# Design review: a minibinder for a Shewanella FAD/FMN-containing dehydrogenase

The starting design is a 67-residue minibinder with two helices joined by an acidic loop. Its target is an FAD/FMN-containing dehydrogenase from an unclassified Shewanella, possibly a single domain of it.

Target sequence: MLKRICALSLLCVSQWAMAAELSQGSTVVATSLLDQHEQVQQISSESRYVLFSRGMKGGELIQAAFEQSPEIAKSNQVLYVADISGMPGLIAKFVAIPRMQELAYTVALDREGQQTTDFPAEKDKATIITLNNLVVTDIQFVDSSDAIVQIVKL

Starting design: EDLEELLELAQEEMQEYYEKMLRRRAEAGDAGDDEDDDDVADEFEYYMDLFYEFFNEVMRKIKKKKQ

Backbone model:
């Protein structure tokens, strides 16, 4: 009885302790994000790559990679996640998101920046989070769309 | 009416964004943060241009509705 409560408390403590950035060996909590069409997207056990951007330039790299290699954009093994909380709210709502709705692929959005706080990012780069059954096996920061296409193996 | 309310909200948000960026530049100048060089200036110019385009579009619709 008491050991089961401690195990639950340990899981809760692990989640609080993981306020630090994701690294190799981290388990990604299955987080639901709304895409640009307000449809639920989730990082699942089938997810192999999460392509993450925080900022304009990182997002441009991922979008260029999807335009270069549309098979990456359509794969259920790849999820594009964007933290757009740095964007002014009315611009996000009335300009950026409507423009994203014209894309041939989904963009899972962290609109307020609260859902991806532990996702690592570098200035002007895209982050490639490689997963196996929700466990992070690699994290790579890239500064070109060619690098994204070369790293993502379907 | 909805358009006029949207215009007022856009003006308020643009003012808040401008003040936020002034604070970021002031803090960055003291801290030497890399984010605060060309990228802060590029980001600011990009969003201010979008605010102006958005504002003009709403104003055009208001004028058209009143004609």
């Amino acid at each position: 009885m008491l050991k089961r409560i401690c195990a639950l408390s340990l899981l809760c403590v692990s989640q609080w302790a993981m306020a630090a950035e994701l690294s190799q060996g981290s388990t990604v909590v299955a987080t639901s994000l709304l895409d640009q069409h307000e449809q639920v997207q989730q990082i699942s056990s089938e997810s192999r790559y999460v392509l993450f951007s925080r900022g304009m330039k990182g997002g441009e790299l991922i979008q260029a990679a999807f335009e270069q290699s549309p098979e990456i954009a359509k794969s259920n093994q790849v999820l594009y996640v964007a933290d757009i909380s740095g964007m002014p709210g009315l611009i996000a709502k009335f300009v950026a998101i409507p423009r994203m709705q014209e894309l041939a692929y989904t963009v899972a959005l962290d609109r307020e920046g609260q859902q991806t706080t532990d996702f690592p990012a570098e200035k002007d780069k895209a982050t490639i989070i490689t997963l196996n059954n929700l466990v992070v096996t690699d994290i790579q920061f890239v500064d070109s769309s060619d690098a994204i296409v070369q790293i993502v193996k379907l | 009416e909805d358009l006029e309310e949207l215009l007022e909200l856009a003006q308020e948000e643009m003012q808040e964004y401008y003040e936020k960026m002034l604070r970021r530049r002031a803090e960055a100048g003291d801290a030497g943060d890399d984010e605060d060089d060309d990228d802060v200036a590029d980001e600011f110019e990009y969003y201010m241009d979008l605010f102006y385009e958005f504002f003009n579009e709403v104003m055009r619709k208001i004028k058209k509705k009143k004609q």

All structures and binding outcomes here come from computation, and none has been measured.

On binder helix 1, L6 rests against target F94, Y17 meets target P88, and E13 hydrogen-bonds to the backbone of target G89 and L90. On helix 2, Y46, Y47, L50, F51 and F54 cover a hydrophobic surface made of target M56, M87, P88, I91, F94 and V95. Binder D39 forms salt bridges with target K57 and K123 but lies near the like charge of target D124.

## Round 1: Y to A at position 17, V to T at position 40, Y to W at position 46

This variant scores above the starting design and becomes the current lead. The larger ring of W46 keeps target M56 and adds M87, while A17 only grazes target P88 and T40 makes no lasting contact.

Elsewhere, binder A10 gains target L90, M14 gains P88, and E43 hydrogen-bonds to the M56 backbone, although F51 loses P88. Broader coverage of the methionines may help, but no mutation can be credited separately.

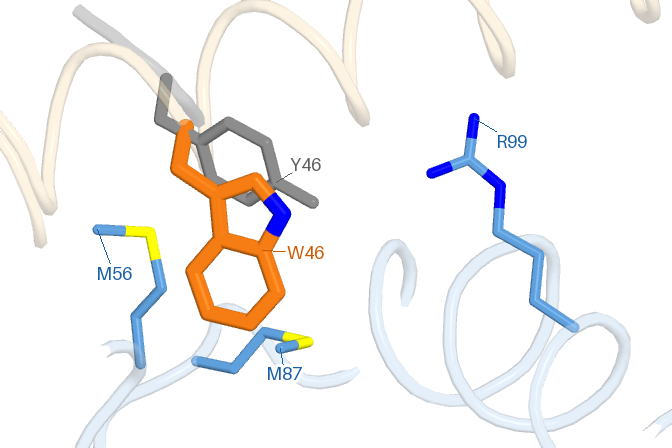
Y to W at position 46 beside target M56, M87 and R99, with the old side chain gray, the new one orange and target residues blue. Throughout, dashed lines are the polar contacts of just the one model drawn; the description keeps to bonds found in a majority of the models.

## Round 2: L to W at position 9

The mutant scores far below the current lead and has no reliable pose. L9 only brushes target L90, so lost contact explains little. The bulky ring may not fit at this edge.

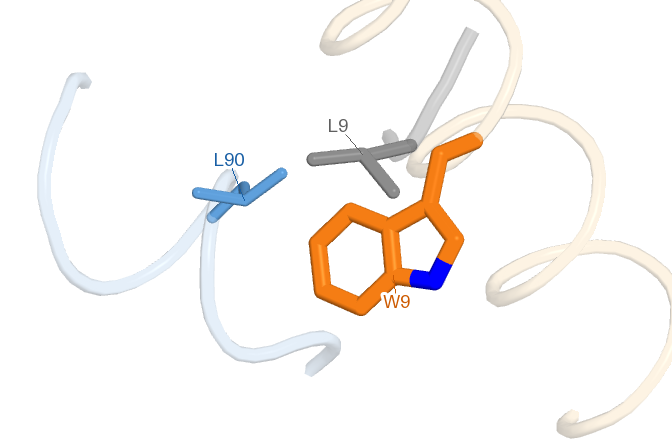
L to W at position 9, laid onto the earlier design's pose, near target L90.

## Round 3: E to T at position 53

This mutation scores above the current lead and is carried forward. Both side chains touch target V95, and a hydrogen bond to target R99 replaces the salt bridge. Threonine's methyl and hydroxyl groups plausibly suit a spot where hydrophobic and charged neighbours meet.

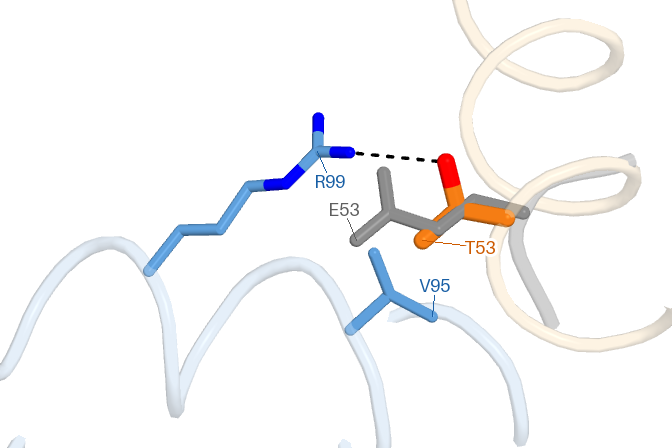
E to T at position 53, with target V95 and R99.

## Round 4: L to V at position 50

Valine scores far below leucine, and the binder cannot be placed with confidence. L50 spans target M87, I91 and V95. A shorter side chain that branches close to the backbone probably leaves this hollow underfilled.

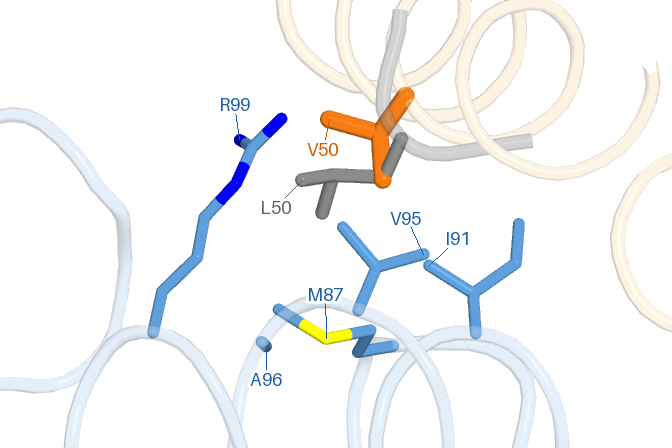
L to V at position 50, with target M87, I91, V95, A96 and R99.

## Round 5: E to Q at position 13, D to E at position 42, T to E at position 53

The combination scores about level with the current lead and is not kept. Q13 preserves the hydrogen bonds to the target G89 and L90 backbone. E42 keeps a salt bridge to target K57 and adds M56, and E53 restores the salt bridge to target R99. Binder Y47 loses target I91 and its bond to the M87 backbone. Gains may be offsetting the reversal of round 3.

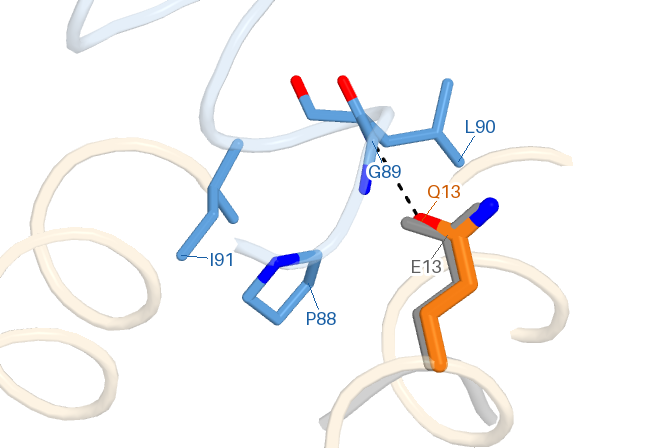
E to Q at position 13, with target P88, G89, L90 and I91.

## Round 6: E to K at position 13

With lysine, the design scores far below the current lead, and its pose is uncertain. Glutamate and glutamine both offer an oxygen that can accept hydrogen bonds from the backbone of target G89 and L90. Lysine's side chain can only donate, which likely explains the drop.

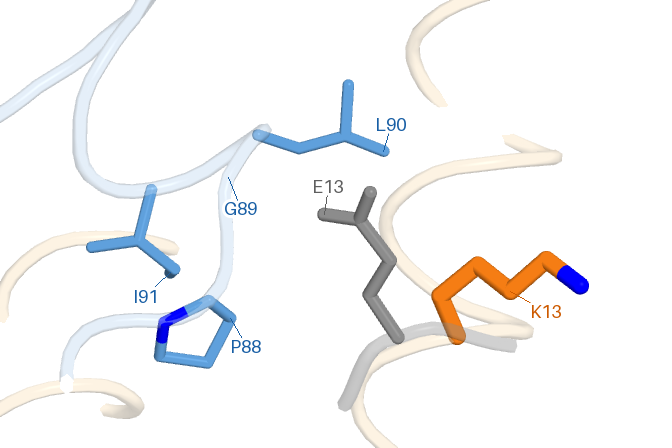
E to K at position 13, with target P88, G89, L90 and I91.

## Round 7: A to W at position 10, E to Q at position 43, W to V at position 46

These mutations score far below the current lead, leaving no dependable pose. Tryptophan may crowd target L90 where alanine fits, and valine probably cannot span target M56 and M87. Q43 alters the group bonded to the M56 backbone. Their effects cannot be separated.

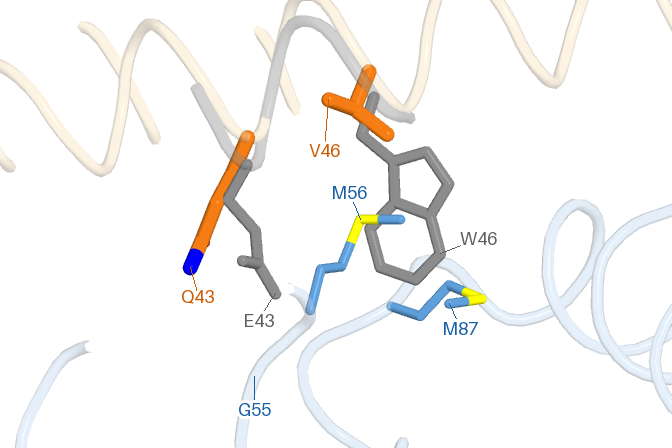
W to V at position 46 and E to Q at position 43, with target G55, M56 and M87.

## Round 8: D to N at position 36, Y to F at position 47, L to F at position 50

The result scores far below the current lead, with its placement unresolved. F47 lacks the hydroxyl that lets Y47 bond to the target G86 and M87 backbone, and F50 may overfill leucine's space. D36 bonds to target K123 through its own backbone, which asparagine could in principle still do.

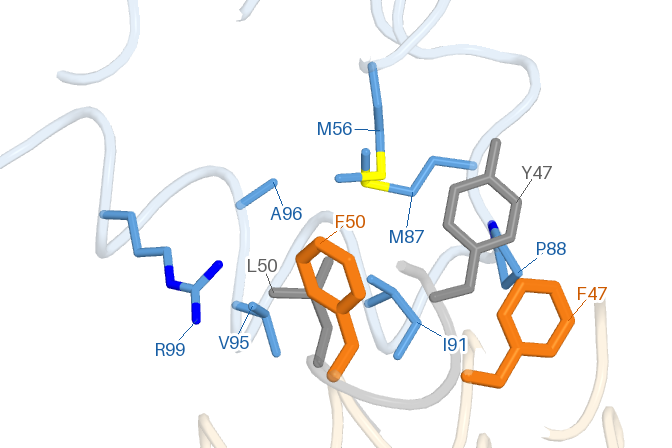
L to F at position 50 and Y to F at position 47, with target M56, M87, P88, I91, V95, A96 and R99.

## Round 9: A to F at position 10, E to K at position 43, L to I at position 50

This set scores far below the current lead and yields no trustworthy pose. F10 adds bulk against target L90, K43 reverses the charge beside target G55 and M56, and I50 branches early, as valine does. Any of them could be responsible.

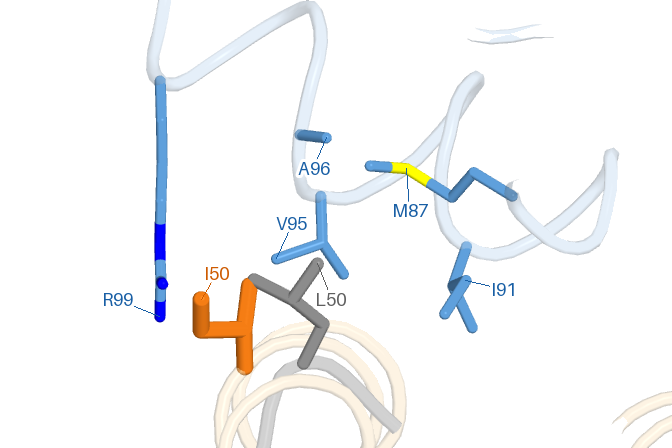
L to I at position 50, laid onto the earlier design's pose, with target M87, I91, V95, A96 and R99.

## Round 10: A to E at position 10, M to I at position 14, F to L at position 54

Together these score far below the current lead, and no pose is convincing. E10 brings charge to hydrophobic target L90, I14 has less reach toward target P88, and L54 removes the ring covering target F94 and V95. Each could disturb the fit.

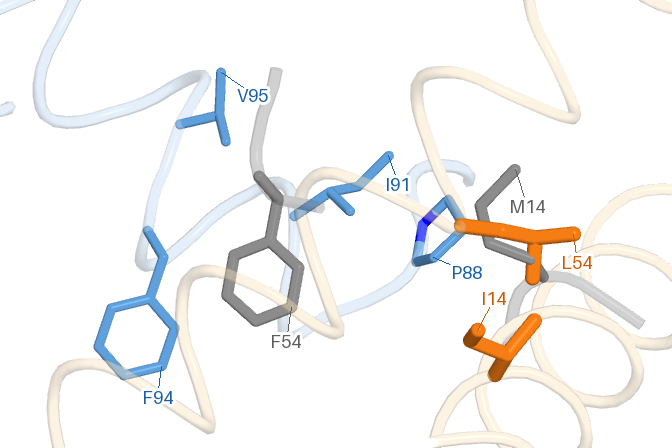
M to I at position 14 and F to L at position 54, laid onto the earlier design's pose, with target P88, I91, F94 and V95.

## Round 11: L to E at position 9, E to Q at position 13, D to A at position 34

The variant scores below the current lead. E9 now lies against target L90, and Q13 keeps its backbone bonds while adding target P88. Position 34 stays clear of the target, and binder F54 gains target I91 as Y47 loses it. The contacts do not explain the decline, though charge beside L90 may be unfavorable.

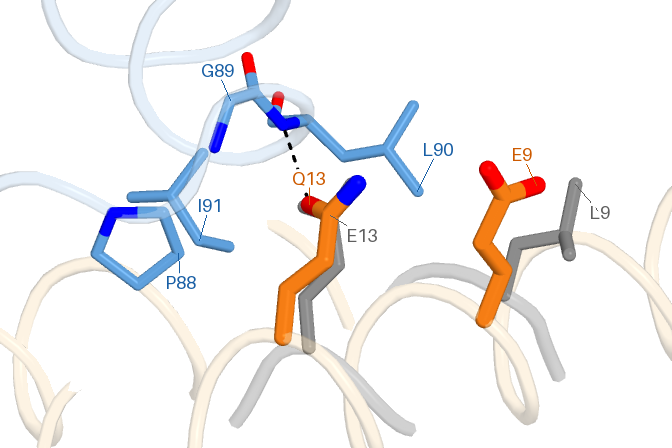
E to Q at position 13 and L to E at position 9, with target P88, G89, L90 and I91.

## Round 12: E to D at position 13, D to K at position 39, L to F at position 50

This trio scores far below the current lead, without a credible pose. Aspartate may be too short to reach the target G89 and L90 backbone. K39 could pair with target D124 but repel K123, and F50 again enlarges a central side chain. No single cause is isolated.

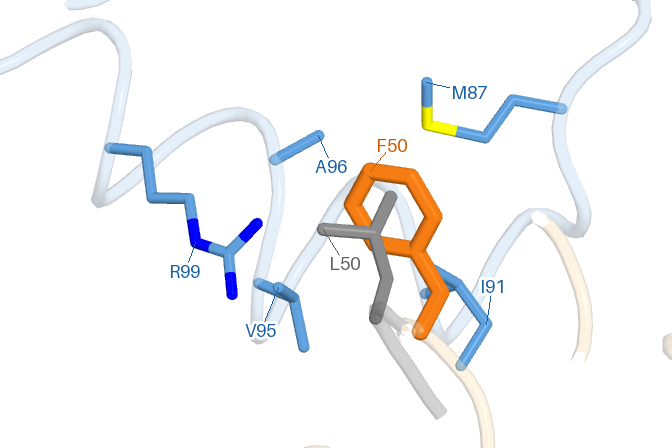
L to F at position 50, with target M87, I91, V95, A96 and R99.

## Round 13: L to E at position 9

Alone, this mutation scores below the current lead, so it may account for round 11. Like leucine, E9 only skims target L90, and binder Y47 again loses target I91. The contacts give no clear reason, though glutamate may suit this hydrophobic edge poorly.

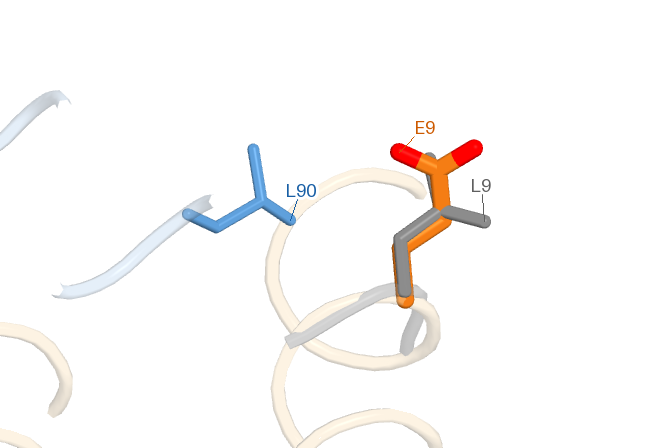
L to E at position 9 near target L90, with the old binder laid onto the new pose.

## Round 14: E to Q at position 13, R to L at position 25, D to S at position 39

The new design scores far above the current lead and replaces it. Q13 keeps its backbone bonds and adds target P88, while position 25 remains out of steady contact. S39 touches target K57 and hydrogen-bonds to K123 and D124, and binder T40 gains a bond to K123. Binder D42 loses its salt bridge to target K57, and Y47 loses target I91 and the M87 backbone bond.

Q13 also appears in rounds 5 and 11 without a net gain, so relieving the repulsion from target D124 is a plausible explanation. Serine is not tested alone, however.

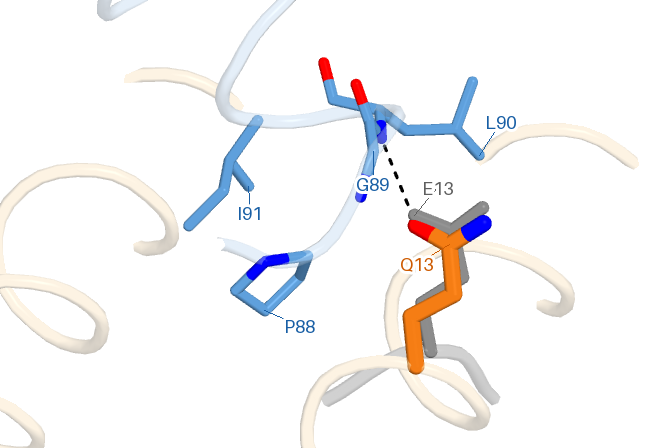
E to Q at position 13, with target P88, G89, L90 and I91.

## Round 15: L to V at position 9, M to E at position 14, L to F at position 50

Against the current lead, this scores far below, and the pose is in doubt. V9 shortens a marginal contact with target L90, and E14 puts charge against target P88. F50 replaces a leucine that now also touches target R99. All three variants with F50 fare poorly, but each carries other mutations.

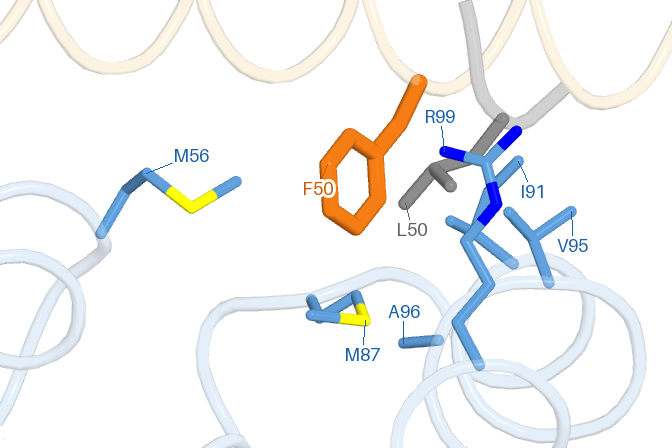
L to F at position 50, with target M56, M87, I91, V95, A96 and R99.

## Round 16: Y to W at position 47, L to D at position 50, F to A at position 54

The triple mutant scores far below the current lead and finds no assured placement. W47 removes the hydroxyl suited to the target G86 backbone, D50 puts charge into a largely hydrophobic hollow, and A54 likely uncovers target F94 and V95.

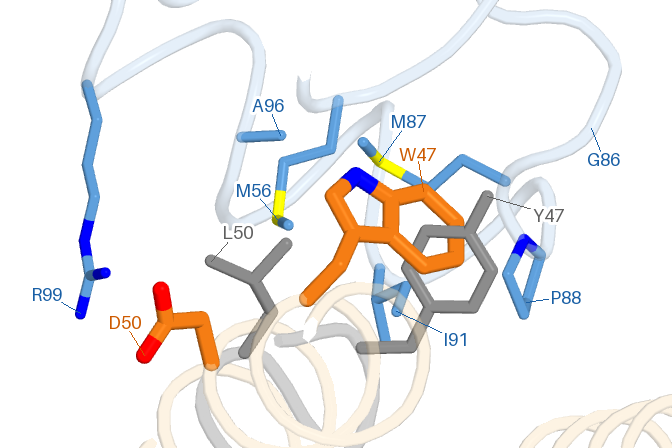
Y to W at position 47 and L to D at position 50, laid onto the earlier design's pose, with target M56, G86, M87, P88, I91, A96 and R99.

## Round 17: L to Q at position 6, E to F at position 43, F to Y at position 54

This design scores far below the current lead, with no reliable binding geometry. Q6 and Y54 bring polar groups to contacts with target L90, F94 and V95. The F43 side chain cannot hydrogen-bond to the target M56 backbone. Which matters most is unknown.

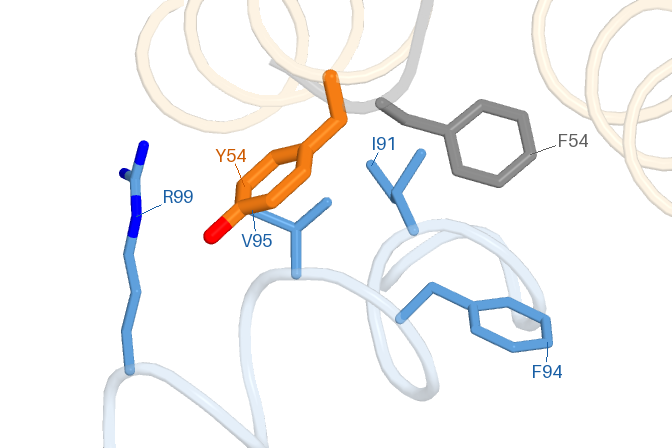
F to Y at position 54, laid onto the earlier design's pose, with target I91, F94, V95 and R99.

## The final design

The best design is the round 14 lead, which accumulates the mutations from rounds 1, 3 and 14. It scores far above the start, and its interface is predicted with confidence.

Final sequence: EDLEELLELAQEQMQEAYEKMLRRLAEAGDAGDDEDDDSTADEFEWYMDLFYTFFNEVMRKIKKKKQ

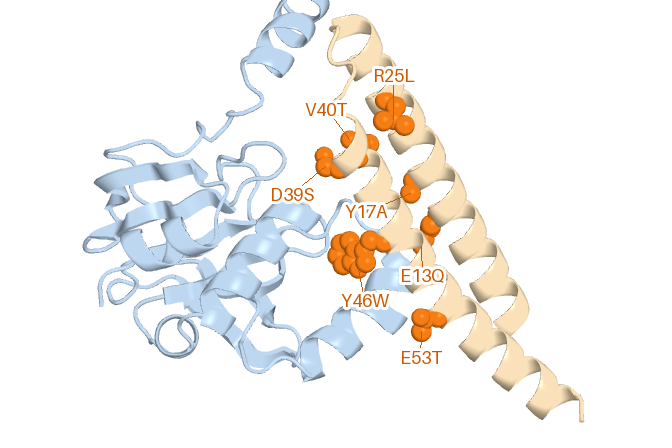
The whole final complex, with the target pale blue, the binder pale orange and side chains that differ from the start as orange spheres.

## What this target wants

The predictions favor close hydrophobic coverage by helix 2. Binder L50 sits among target M87, I91 and V95, and valine there is enough to undo the modelled fit. Around it, W46 covers target M56 and M87, F51 meets I91, and F54 covers F94 and V95. On helix 1, L6 and a small A10 meet target L90, while M14 and A17 meet P88.

They also favor polar groups that reach exposed target backbone: glutamine or glutamate at position 13 for G89 and L90, E43 for M56, and Y47 for G86. At the rim, small hydroxyl side chains appear to suit, with T53 beside target R99 and, less certainly, S39 and T40 at the charged patch around target K123 and D124.

The clearest things to avoid, on these predictions, are valine at position 50, lysine at position 13, and tryptophan or glutamate at position 9. Other replacements at positions 6, 10, 14, 43, 47, 50 and 54, and valine at 46, score poorly but only appear in combinations, so their individual costs remain uncertain.